# Editing a minibinder against a Trichomonas vaginalis EF hand protein

The target is an EF hand family protein from Trichomonas vaginalis.

Target sequence: MSEHRHRSRQTAASLGLSKDQYTEIEEAFNIFDADQSGSIDEKELQTAFRAMGFTVSEKEIEEIMRNYDTKGKHALDKKDFFTVCSNLVAKRDPLKHIKRLFLLFSQDHEYIKIKDLRRIAKELGEEMTEAELQEMIDRFDTDKDGMISEAEFISIMDPAKKYGK

Starting binder: SSSSSDEEKYALAIKKILELVYEDVDDVDDDEFDEDLILILLLIALTAWVFAYYIKKGNKRKARKYLRRFRRKYRIARRVYRRKLRRRRQ

Structure prediction before any mutation:
């Protein structure tokens, strides 16, 4: 029992949130907890989520309330609001589609090899020479292992993110 | 002519391609991914990679040629996919 207790949580780290994401969620909670009751009413949730850029349907809100409002208060306390938002942040991964593309290219392996690039070029009817395929890998292969990692693939698909930080 | 202008065109082209992906797939549940959507996604990814390669190589003519071919193939594939999605909702 006592071994499972921790000091006051680092809620950002324990929730898998960046500092900026944690701050955004906290600010939204404070705006919608105007009476300082420590909770947000169910009818305010869709507005709160939209303010943070989440698209959450009424059916999803009903499911959230079913899972978290076990005492029928029709509200989420701060802890549960953070948990729900952290799950929504995980679903809103801005690289979700790029990561999915990586798995399709690599056939669920950890690296894209020249054989994968050749296969996909053929499937899409793009005529590319072996020299071109090799050069496409070499140009973006920072580790010089002859393969493209997920991180290297992401830098190909979203170069602004690599340089914008 | 230079490197900064080409990099801006590269970033814009990639961003535009990604926006087309987001527009087409935001309405689709993960369980509804089929072969046609997979082919569209692979087409987008290969085109972005080829485009980035030729831009870094300095061959703007080939980069533009592949972007034009992509736009043609993508429009056809997107129209077929959107028609299938509409039929499933009926």
């Amino acid at each position: 029992m006592s071994e499972h207790r921790h000091r006051s949580r680092q809620t950002a780290a324990s929730l898998g949130l960046s500092k900026d994401q944690y701050t955004e969620i906290e600010e939204a909670f404070n705006i919608f907890d105007a009476d300082q009751s420590g909770s947000i009413d169910e009818k305010e949730l869709q507005t709160a989520f939209r303010a943070m850029g989440f698209t959450v349907s009424e059916k999803e809100i009903e499911e959230i309330m079913r899972n978290y409002d076990t005492k029928g208060k029709h509200a989420l306390d701060k802890k549960d609001f953070f948990t729900v938002c952290s799950n929504l942040v995980a679903k809103r991964d801005p690289l979700k589609h790029i990561k999915r593309l990586f798995l399709l290219f690599s056939q669920d392996h950890e690296y894209i090899k020249i054989k994968d690039l050749r296969r996909i070029a053929k499937e899409l009817g793009e005529e590319m020479t072996e020299a071109e395929l090799q050069e496409m890998i070499d140009r973006f292969d920072t580790d010089k292992d002859g393969m493209i990692s997920e991180a290297e693939f992401i830098s190909i698909m979203d170069p602004a993110k690599k340089y914008g930080k | 002519s230079s490197s900064s202008s080409d990099e801006e065109k590269y970033a814009l082209a990639i961003k535009k391609i990604l926006e087309l992906v987001y527009e087409d797939v935001d309405d689709v549940d993960d369980d509804e991914f089929d072969e046609d959507l997979i082919l569209i996604l692979l087409l987008i990814a290969l085109t972005a990679w080829v485009f980035a390669y030729y831009i870094k190589k300095g061959n703007k003519r080939k980069a533009r040629k592949y972007l034009r071919r992509f736009r043609r193939k993508y429009r056809i594939a997107r129209r077929v996919y959107r028609r299938k999605l509409r039929r499933r909702r009926q």

All structures here are computed, so every binding effect is a prediction rather than a measurement.

## A11K

In the binder's first helix, A11 only grazes target P159. With lysine there, predicted affinity is essentially unchanged, and the parent sequence, the best design so far, stays. K11 finds no lasting partner, which may explain the indifference.

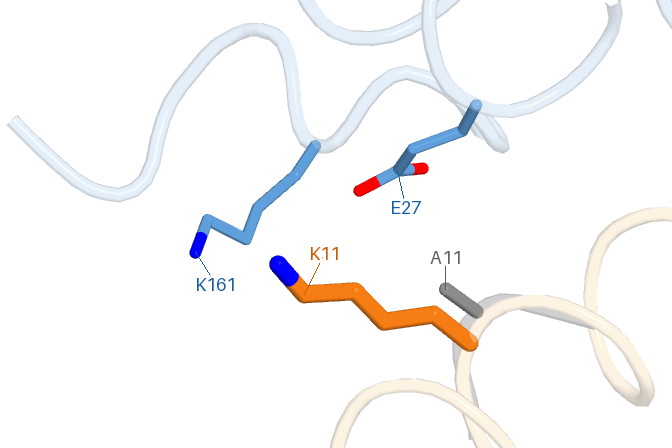
A11K near target E27 and K161, with the old side chain gray, the new one orange and target residues blue. Dashes in these pictures mark polar contacts in a single prediction; the text counts only contacts that most of the models share.

## L43I

L43, in the binder's second helix, rests against target L124. Isoleucine is predicted to be harmless but brings no advantage and is not kept. It still meets L124, suggesting that this contact tolerates different branching.

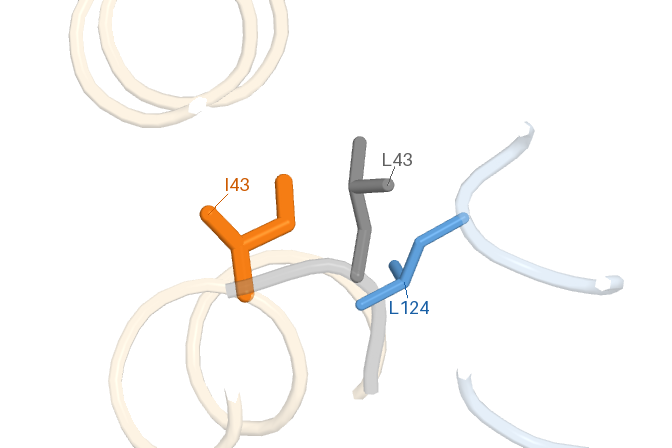
L43I beside target L124.

## L43F

The same leucine against target L124 now becomes aromatic. Predicted binding is about the same, so leucine stays. F43 also touches L124, which apparently accepts hydrophobic partners of several shapes.

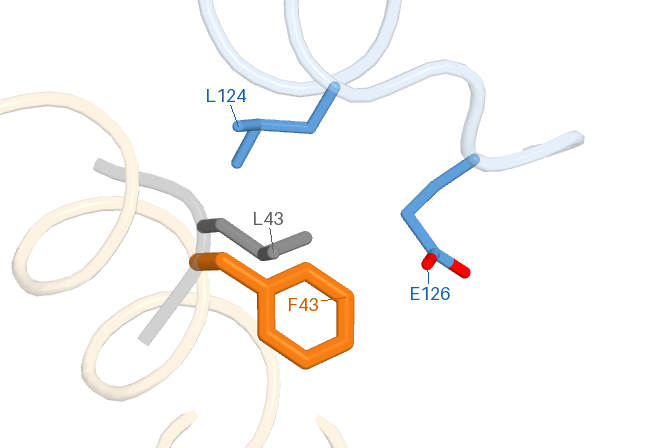
L43F with target L124 and E126.

## A48G

This edit removes the second-helix methyl group that contacts target M157. Predicted affinity hardly moves, and the parent sequence stands. Glycine only brushes target I156 and M157, so the methyl probably contributes little.

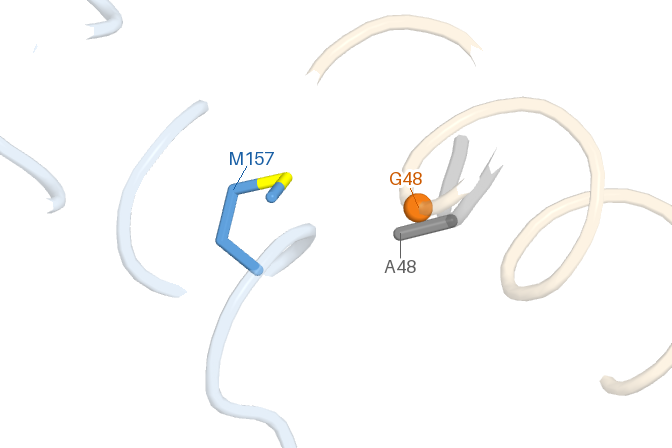
A48G beside target M157.

## K57R

Binder K57, in the second helix, forms a salt bridge with target E135. Arginine is predicted to be neutral and is not adopted. It loses the bridge and barely reaches target R139, suggesting that this charge pair is dispensable.

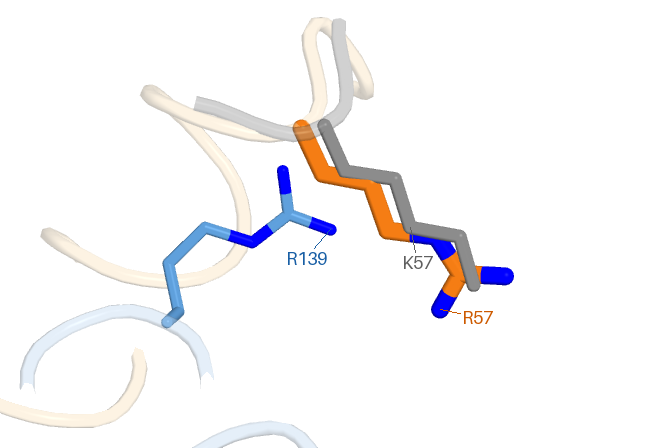
K57R near target R139.

## F33Y

F33, in the loop between the binder's first two helices, lies against target R100. Tyrosine is predicted to strengthen binding and enters the parent sequence. It adds a hydroxyl group but only skims R100 in this model, so the contacts leave the gain unexplained.

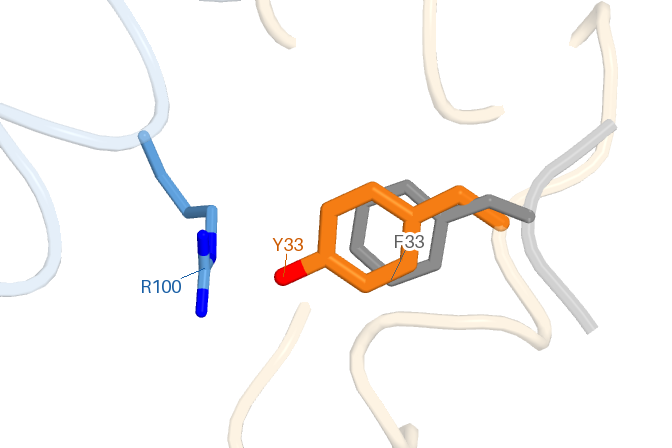
F33Y beside target R100.

## K56R+K73E

The binder's second-helix K56 contacts target R139 and F140. Its third-helix K73 hydrogen-bonds to the target backbone at L124 and G125 and forms a salt bridge with E126. Predicted affinity is lower for this mutant, and both edits are dropped.

R56 keeps the old partners, while E73 has no stable contact and the binder shifts. Placing a negative charge near target E126 is the likelier cause, though neither edit is tested alone.

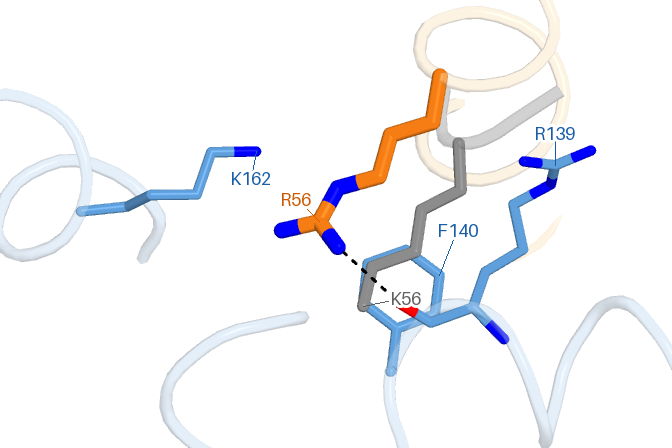
K56R with target R139, F140 and K162.

## D26E

D26, in the binder's first helix, has no consistent target contact. Predicted binding is stronger with glutamate, which is carried forward. The longer side chain just reaches target R50, F54 and T55. Approaching the positive R50 may help, but such faint contacts are thin evidence.

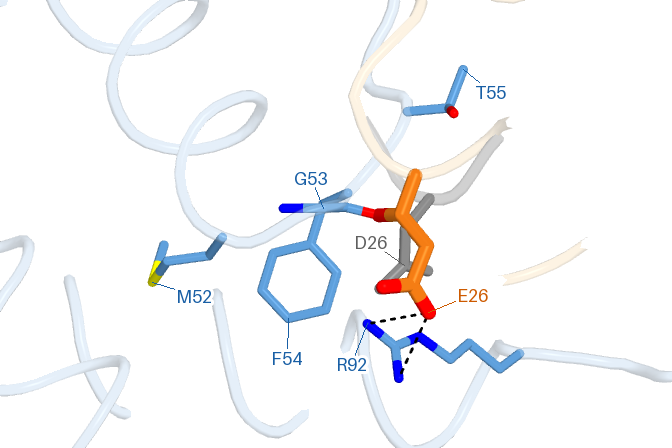
D26E near target M52, G53, F54, T55 and R92.

## V25T

Next door, binder V25 lightly touches target H97. Threonine is predicted to weaken binding, so valine remains. T25 holds no steady contact, and the binder shifts, with its I14 and L18 losing target M157. The polar substitution may disturb how the first helix sits.

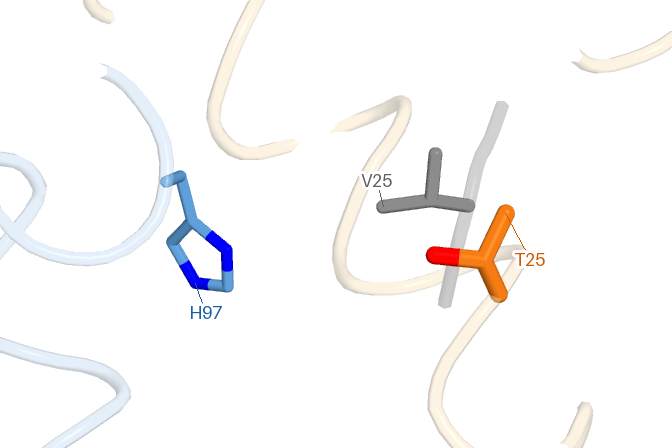
V25T near target H97.

## A11K on the F33Y+D26E background

In the current parent sequence, binder A11 sits against target A160. Here lysine is predicted to be harmful and is discarded. K11 contacts target Y163 instead. An edit that was neutral earlier may now carry a cost because the small alanine has a snug contact to lose.

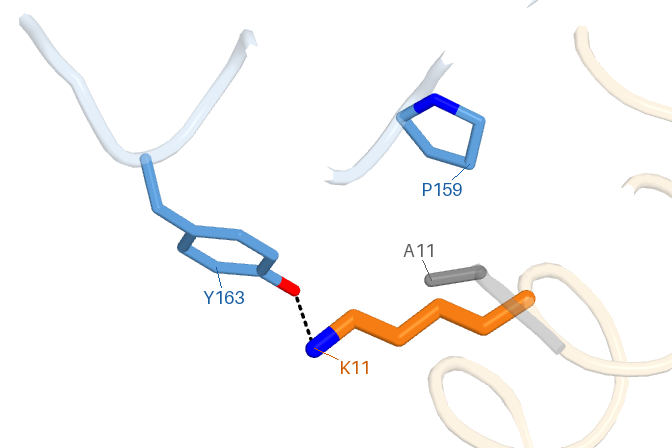
A11K with target P159 and Y163.

## L18M

The binder's first-helix L18 nestles against target I98 and M157. Predicted affinity is higher with methionine, and this mutant becomes the parent sequence. M18 retains only M157, but binder W49 now also reaches that residue, and binder Y66 gains a hydrogen bond to target E126. The flexible, unbranched chain may let the surrounding interface settle better.

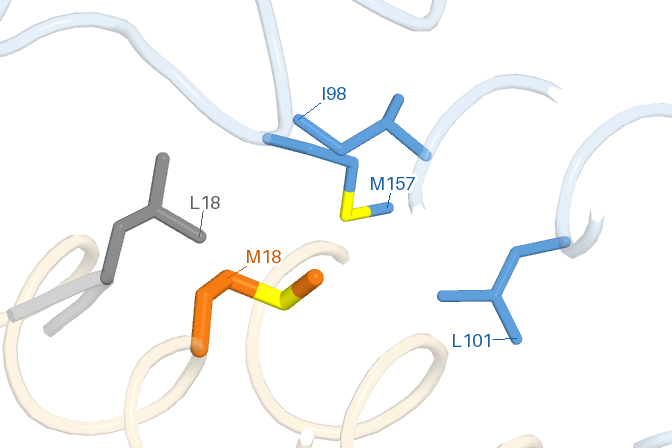
L18M with target I98, L101 and M157.

## L42K

From the binder's second helix, L42 contacts a hydrophobic patch formed by target L104, F105 and I120. Predicted binding is far weaker with lysine, so the edit is rejected.

K42 lies along target I120 and L124 and forms a salt bridge with E123, but leaves L104 and F105 and approaches the positive R119. The new bridge probably cannot repay the lost packing and the charge repulsion.

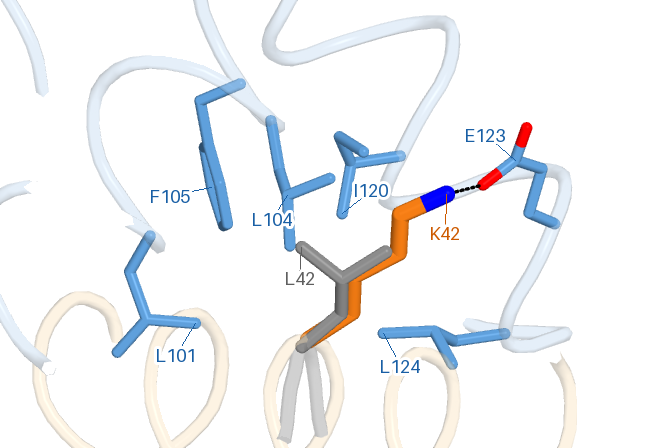
L42K among target L101, L104, F105, I120, E123 and L124.

## E7A+D24V

Neither of these acidic residues in the binder's first helix has a stable target partner. Together, the edits are predicted to be helpful, and both are kept.

A7 grazes target Y163, while V24 remains without a partner. Elsewhere, binder Y22 gains contact with target R92, and binder K56 hydrogen-bonds to the backbone of target R139. Reduced negative charge might help, but neither edit can be credited separately.

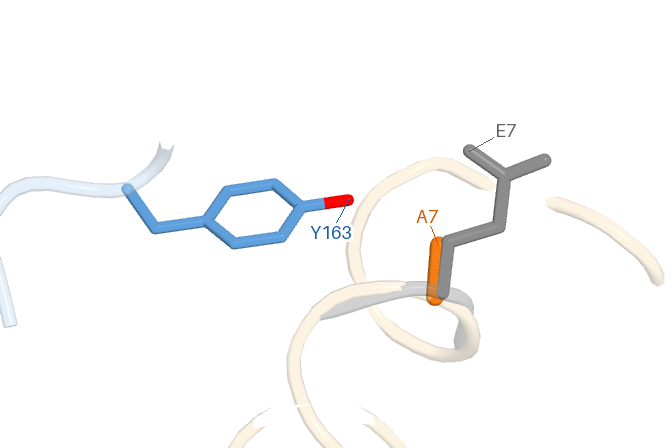
E7A near target Y163.

## I14E

The binder's first-helix I14 leans on target M157 and P159. Glutamate lowers predicted affinity and is not retained. E14 keeps P159 and pairs with target K162, but loses M157, while binder E8 and A11 also lose contacts. Hydrophobic packing seems more valuable here than a salt bridge.

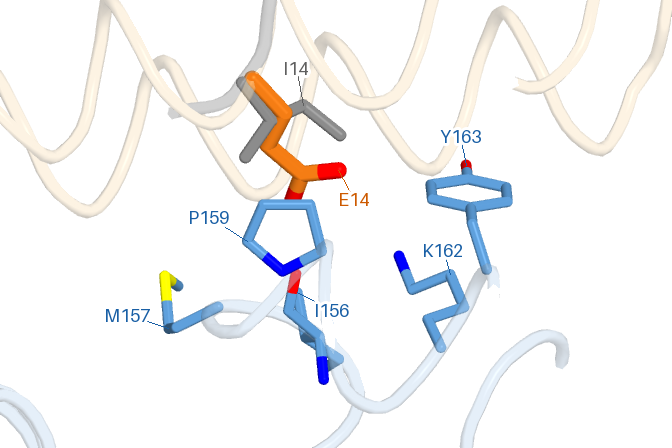
I14E with target I156, M157, P159, K162 and Y163.

## L12Y+L43M

Binder L12, in the first helix, touches target K165, and binder L43 touches target L124. The pair leaves predicted binding about level, so the parent sequence is unchanged. Y12 barely meets target A160, while M43 preserves the L124 contact, consistent with the earlier tolerance for hydrophobic replacements.

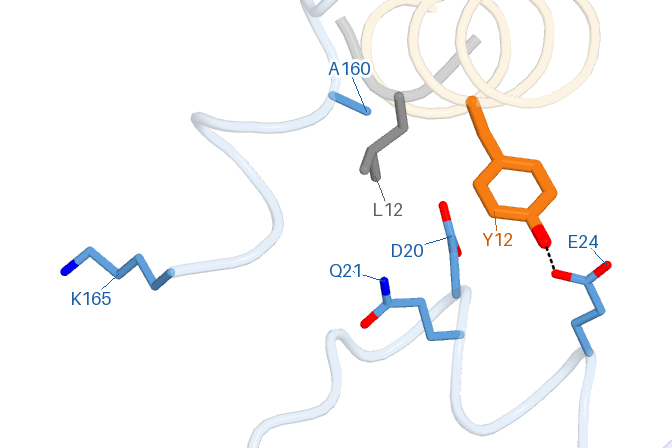
L12Y near target D20, Q21, E24, A160 and K165.

## L46A

In the middle of the binder's second helix, L46 presses against target L124 and E126. Alanine is predicted to weaken binding greatly, so leucine stays. A46 contacts target F105 instead, and the binder's first helix loses contacts with target A160 and Y163. A methyl group probably leaves this central site underfilled.

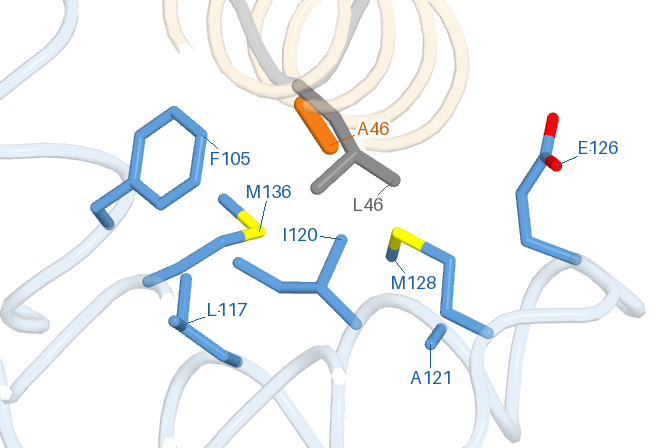
L46A among target F105, L117, I120, A121, E126, M128 and M136.

## I38D

Early in the binder's second helix, I38 rests on target L104. Predicted affinity is similar with aspartate, which is not adopted. D38 keeps L104 and forms a salt bridge with target R100, but binder D30 and Y33 lose their polar bonds to that arginine. One interaction apparently replaces others, with no net gain.

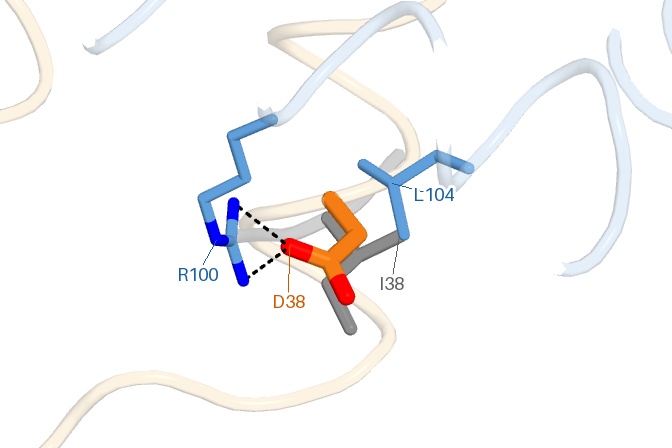
I38D with target R100 and L104.

## E7A+L18M+D24V+D26E+F33Y

The best design combines these retained edits, and its predicted binding is far stronger than that of the starting binder.

Final binder: SSSSSDAEKYALAIKKIMELVYEVVEDVDDDEYDEDLILILLLIALTAWVFAYYIKKGNKRKARKYLRRFRRKYRIARRVYRRKLRRRRQ

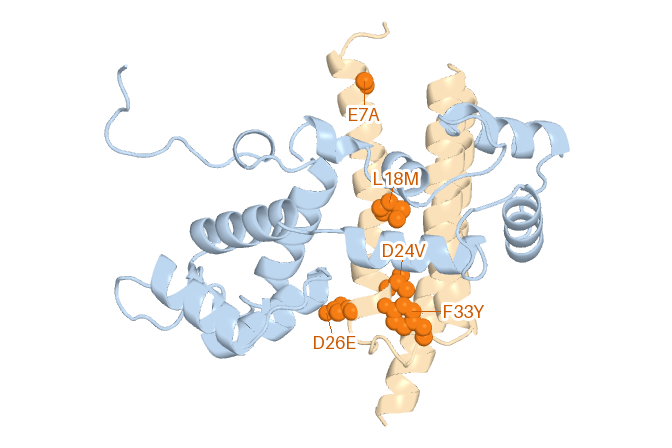
The final complex, with the target pale blue, the binder pale orange and the edited side chains as orange spheres.

## What the target wants from a binder

The predictions favor a hydrophobic face on the binder's second helix, with leucine-sized side chains at positions 42 and 46. Beside them, binder W49 sits among target F105, M136, F140 and F153, although no edit tests its importance. Position 43 accepts varied hydrophobic shapes, and position 48 tolerates glycine.

On the binder's first helix, the models prefer alanine at 11, isoleucine at 14 and methionine at 18, facing the target's M157 to Y163 stretch, along with valine at 25 and glutamate at 26. Polar contacts border this core: binder D30 and Y33 engage target R100, while binder Y66, R69 and K73 surround target E126.

The predictions argue against introducing charge at binder positions 14 or 42, even when a salt bridge forms, against shrinking position 46, and probably against making position 73 acidic.